User: How does this starting minibinder sit on its target, a DUF4351 domain-containing protein from Dictyobacter?

Target sequence: MPDNNYDELRNTWIYQEIQQHIQTQLQQQDREKQYQALYIIVQARFPRLLALVEQKATTTHNARQLQTLVIHVASARTEKEARRQLLDAASPS

Starting design: MNLKFKKKLSKKEKKELLKSLKKNIRENAEEYISSASSSSGKKKSGKKKGLTKKQKKALRKIVNKALKAIDDIIKD

Predicted complex (target, then binder):
């Protein structure tokens, strides 16, 4: 049931800590390149989710947030898990 | 809808972008894990600020899963 240490780590400290570190490394990278990578990965692995990627919620993210999302969507095992990651990114709560 | 962000990339350009992304993700994760263990002393009553062994293993696993999935896309 809900004993996934990996999900807890992604939703808590790893998600927050790696976002900060990635931002430092991505200052020279274009936000557009990260979005294109996300689009390519979702199109290849979870094409039904492309509409979520295209929604305005993902267009407001900076390069750091987009790469973190790329990692989580690429590591997702199922479409349902990937959808949750995309929806969490769309909600700033 | 998505016209602003959808720059047309050739198949070769998509693969090069994903290869560069893989390298960047790997470097960022390795640098983070290495720098997180910089504490010089261990106090019994305090928590360490760095990553535990379990946390490092979990992070490497998540990152390796992502890199493998990106590799699979590059192969196609």

Expert: The structures and binding effects here come from computation, and none is an experimental result. The 76-residue binder lays two helices against a helical, largely hydrophobic surface. In its first helix, K14, L17, L18, L21 and I25 cover target K33, Q36, A37, I40, Q67 and I71, while N24 and N28 hydrogen-bond to Q67. In its second, K65, A66, I70 and I73 meet target I41, A44, R45, I71, A74 and S75. This design is our initial reference, the best so far, against which a variant is compared.

User: What does M1R/K14R do? Binder M1 has no stable contact, and K14 lies against target I40.

Expert: The pair is predicted to be tolerated, with no gain, so the reference stays. R1 remains free and R14 still meets I40, probably because arginine and lysine offer similar hydrocarbon stems.

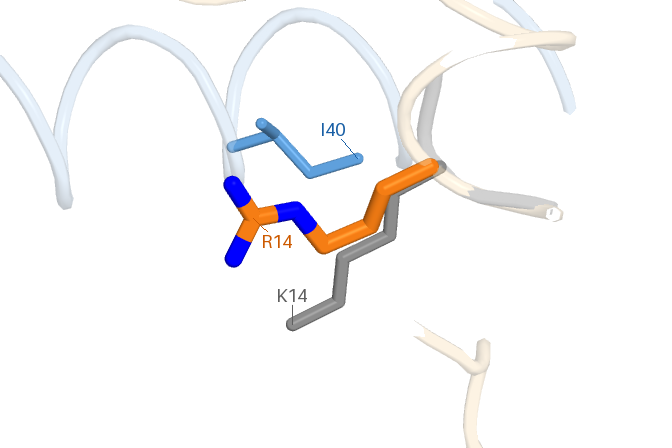
K14R beside target I40, with the old side chain gray, the new one orange and target residues blue. The close-ups each come from a single predicted structure, whose polar contacts are dashed; the text counts only contacts that most of the models share.

User: And L17V? That first-helix leucine rests on target K33 and Q36.

Expert: Computed binding goes up, and this variant becomes the reference. V17 touches target Q36, A37 and I40. Binder F5 also reaches Q36, the K6 backbone hydrogen-bonds to it, and binder L59 meets target I18. The shorter side chain may let the neighboring loop settle closer.

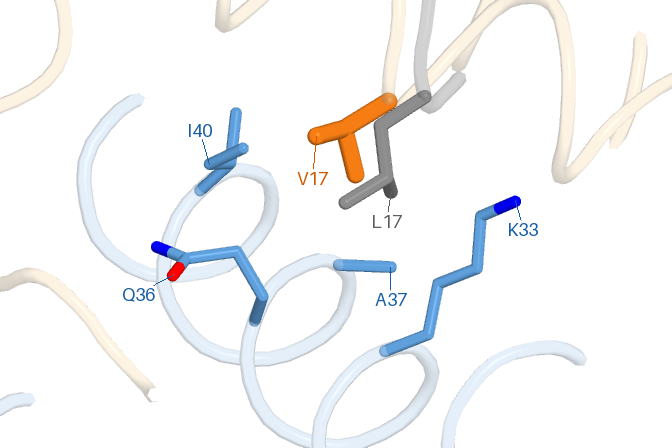
L17V with target K33, Q36, A37 and I40.

User: What about K49I/L51D, in the loop between the helices? K49 grazes target E17, and L51 lies on target W13.

Expert: Computed binding holds level, and neither edit is kept. Both positions lose contact, and binder L59 leaves target I18. Binder Y32 trades target E17 for packing on I71 and a hydrogen bond to H72. The lost contacts may be minor, or offset by the new ones.

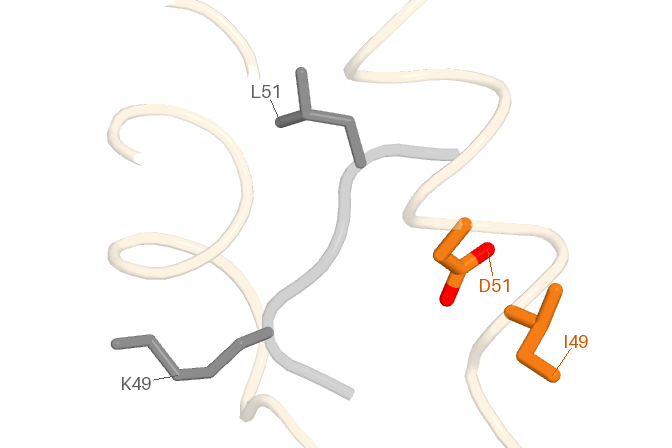
K49I/L51D, with the old binder overlaid on the new pose and no target residue near enough to draw.

User: Binder E31, in the first helix, touches target H21 and hydrogen-bonds to Q25. How does E31D fare?

Expert: It is predicted to be tolerated, leaving the reference unchanged. The pose moves and D31 forms a salt bridge with target R64, while binder Y32 and L59 lose target E17 and I18. One set of contacts seems to replace another.

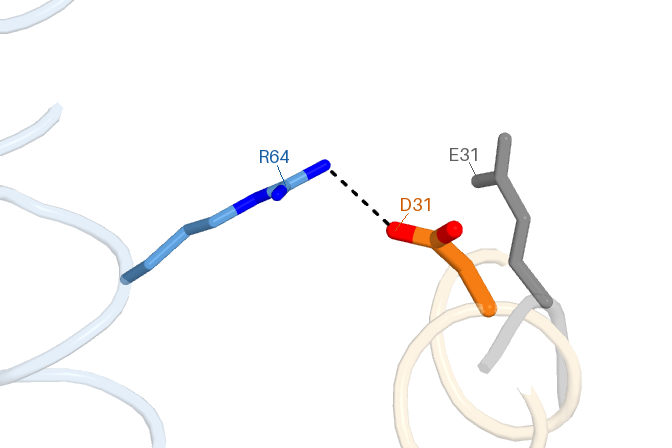
E31D with target R64, the old binder overlaid on the new pose.

User: Suppose we make E31A/A66R, changing that glutamate along with the second-helix alanine that sits on target I71 and A74.

Expert: This is expected to hurt badly and is dropped. The model cannot place the binder with confidence, so there are no new contacts to read. Crowding by arginine is plausible, but the pair cannot show which edit is responsible.

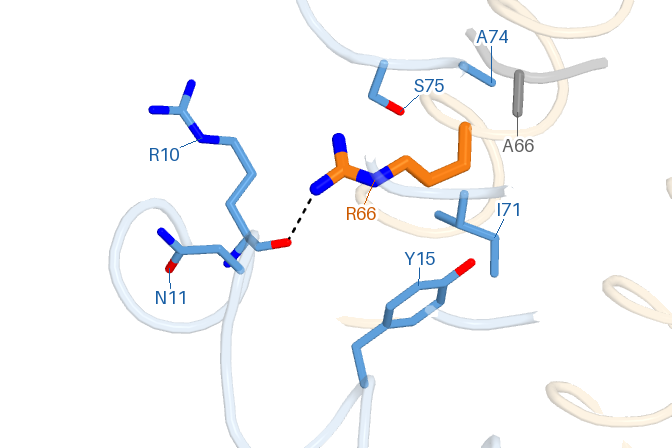
A66R with target R10, N11, Y15, I71, A74 and S75.

User: What happens with K61M, at a second-helix lysine with no lasting target contact?

Expert: Computed binding is essentially unchanged, and the reference stands. M61 only brushes target D3, presumably too lightly to matter.

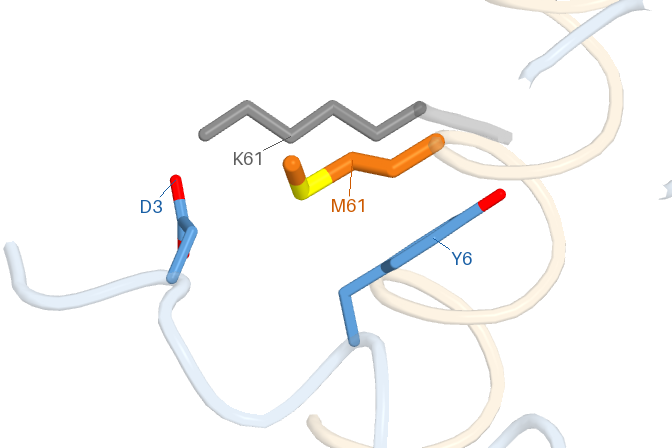
K61M with target D3 and Y6.

User: And K54E/I73L in the same helix? K54 has no regular partner, while I73 nestles against target I41, A44 and R45.

Expert: These edits are predicted to be tolerated but are not carried forward. E54 stays free, and L73 keeps all three partners, although the pose shifts and binder L59 loses target I18. Either branched hydrophobic side chain appears to suit this patch.

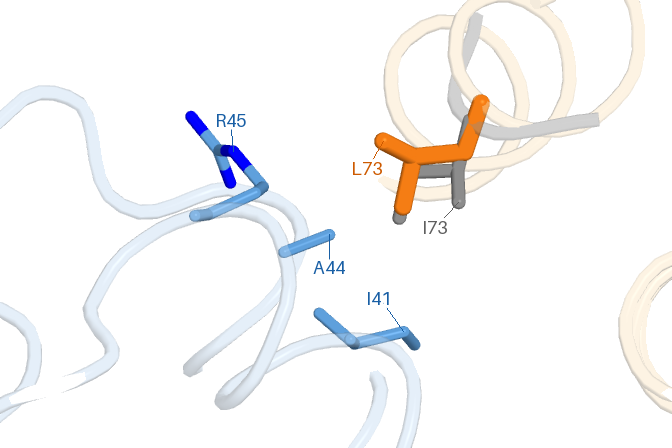
I73L with target I41, A44 and R45.

User: Binder I62, also in the second helix, only skims target I71 and S75. What does I62W do?

Expert: Computed binding goes down, so isoleucine stays. W62 packs against target I71 and H72 and hydrogen-bonds to S75. These added contacts do not explain the decline, though accommodating the bulky ring may carry a cost.

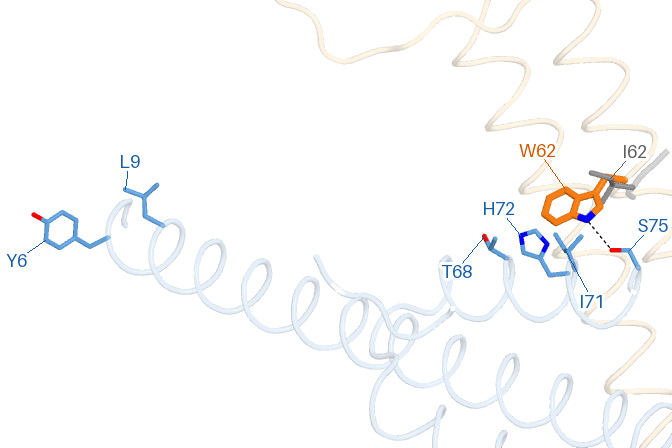
I62W with target Y6, L9, T68, I71, H72 and S75.

User: How about N24Y, at the first-helix asparagine that hydrogen-bonds to target Q67?

Expert: It is expected to hurt and is set aside. Y24 leans on Q67 without the hydrogen bond, the pose changes, and binder Y32 and L59 lose target E17 and I18. An aromatic ring is probably a poor substitute for an amide at this polar spot.

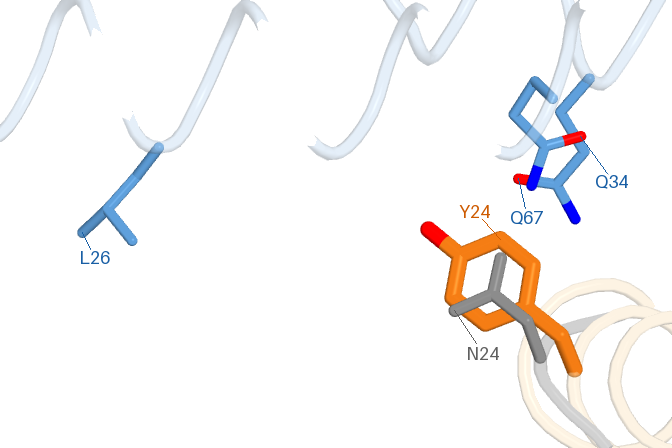
N24Y with target L26, Q34 and Q67.

User: Binder L18, in the first helix, covers target I40 and I41. What about L18I?

Expert: That edit is predicted to be severely damaging, so leucine stays. No reliable pose emerges, leaving no contacts to explain it. Isoleucine is the same size but branches nearer the backbone, which may spoil a close fit against the two target isoleucines.

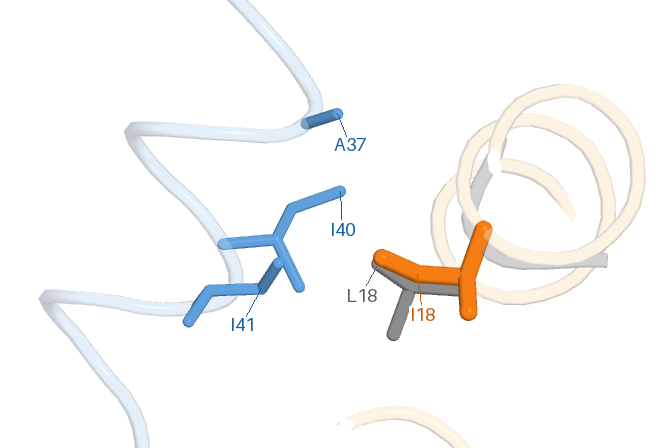
L18I with target A37, I40 and I41.

User: What does A66R do alone, replacing the alanine against target I71 and A74?

Expert: Computed binding goes down sharply, and the edit is discarded. Again the binder has no dependable placement. A66R thus suffices to cause a loss like that of E31A/A66R, probably because a long, charged side chain cannot fit where a methyl group sits.

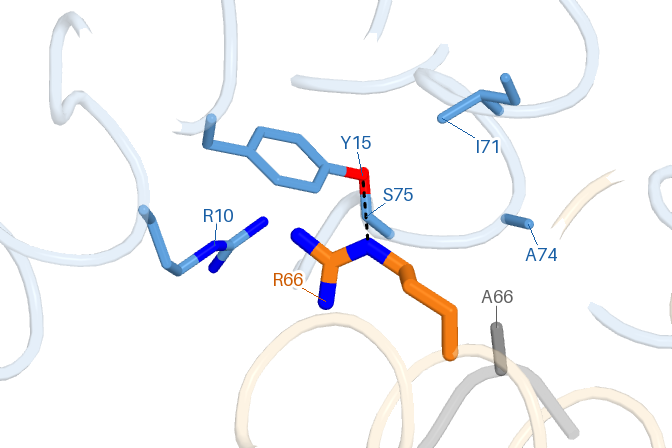
A66R with target R10, Y15, I71, A74 and S75.

User: Consider L3F/K42A, both in binder loops. L3 touches target K33, and K42 has no consistent contact.

Expert: The pair is predicted to be advantageous and joins L17V in the new reference. F3 spreads over target E32, K33 and Q36, while A42 stays free. The pose adjusts, with binder Y32 and L59 leaving target E17 and I18. The ring may pack well on those polar residues' hydrocarbon stems, but neither edit is tested alone, so the credit belongs to the pair.

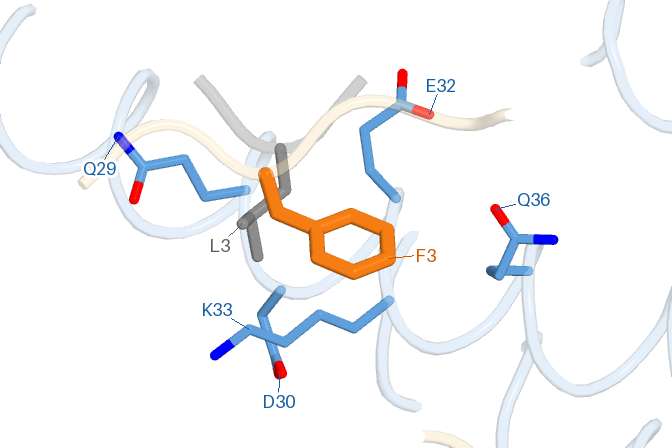
L3F with target Q29, D30, E32, K33 and Q36.

User: Binder N24 still hydrogen-bonds to target Q67. How does N24Q compare?

Expert: It is predicted to be tolerated, without displacing the reference. Q24 hydrogen-bonds to target Q34 instead. Taken with the tyrosine result, this suggests that an amide suits the position, whichever partner it finds.

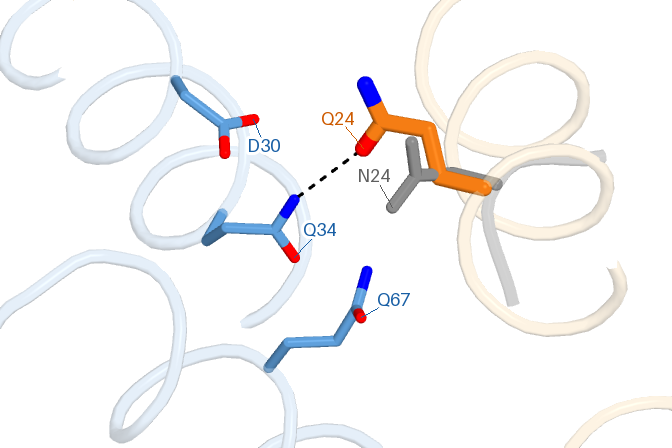
N24Q with target D30, Q34 and Q67.

User: And A66P, at the alanine resting on target I71 and A74?

Expert: Proline is expected to hurt, though less than arginine, and is not kept. The pose shifts, and P66 retains I71 but loses A74. Proline lacks the backbone NH for a helical hydrogen bond, so the site probably needs both a small side chain and a regular helix.

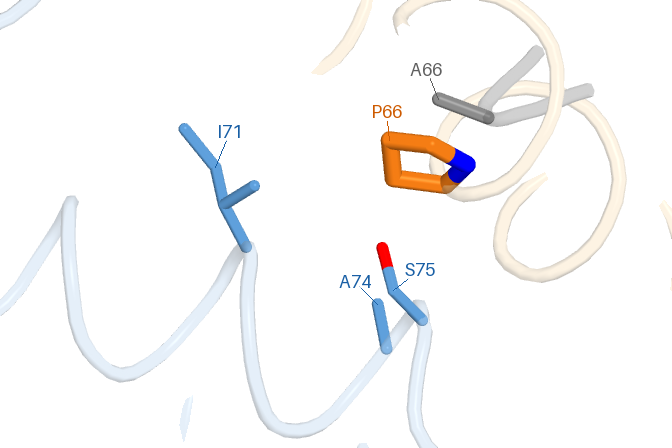
A66P with target I71, A74 and S75, the old binder overlaid on the new pose.

User: In the current reference, binder E31 has a salt bridge to target R64. What does E31R do?

Expert: Computed binding barely moves, and glutamate stays. R31 finds no steady partner, binder N24 gains a hydrogen bond to target Q34, and binder A66 loses target A74. The salt bridge appears dispensable.

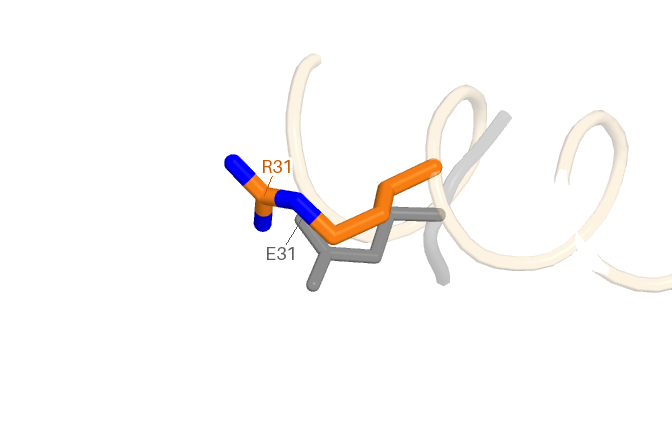
E31R, with the old binder overlaid on the new pose and no target residue close enough to show.

User: What about K43G, at a binder loop lysine with no persistent target contact?

Expert: It is predicted to be tolerated, and the reference is unchanged. G43 makes no stable contact either, so removing the side chain likely costs the interface little.

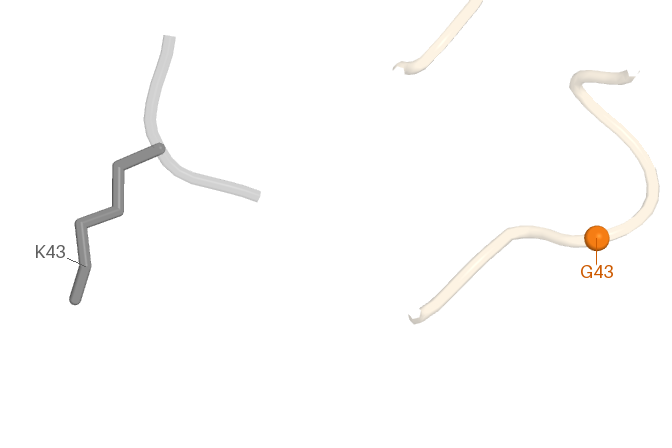
K43G, with the old binder overlaid on the new pose and no target residue within drawing range.

User: Which design is best overall, and what does this target want?

Expert: The best carries L3F/L17V/K42A, with better predicted binding than the start and a confidently modelled interface.

Final design: MNFKFKKKLSKKEKKEVLKSLKKNIRENAEEYISSASSSSGAKKSGKKKGLTKKQKKALRKIVNKALKAIDDIIKD

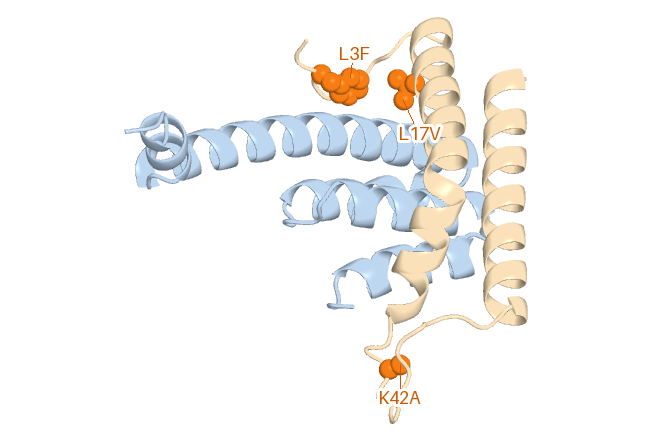
The final complex, with the target pale blue, the binder pale orange and the side chains changed from the start as orange spheres.

The predictions favor closely fitted hydrophobic side chains over target A37, I40, I41, I71 and A74. On the binder, that means valine at 17, leucine at 18, alanine at 66, and isoleucine or leucine at 73. Binder L21, I25 and I70 complete this surface, though they are never varied.

Around it, they favor an amide at binder position 24, near target Q67 and Q34, and an opening loop that lies along target Q36. Phenylalanine at 3 fits there, with its benefit seen only alongside K42A. Binder positions 31, 43 and 61 look permissive, offering no predicted gain from the single edits tried.

The edits to avoid are isoleucine at 18 and arginine at 66 above all, followed by proline at 66, tyrosine at 24 and tryptophan at 62. Against this target, the predictions favor the right side-chain shape over added bulk or extra contacts.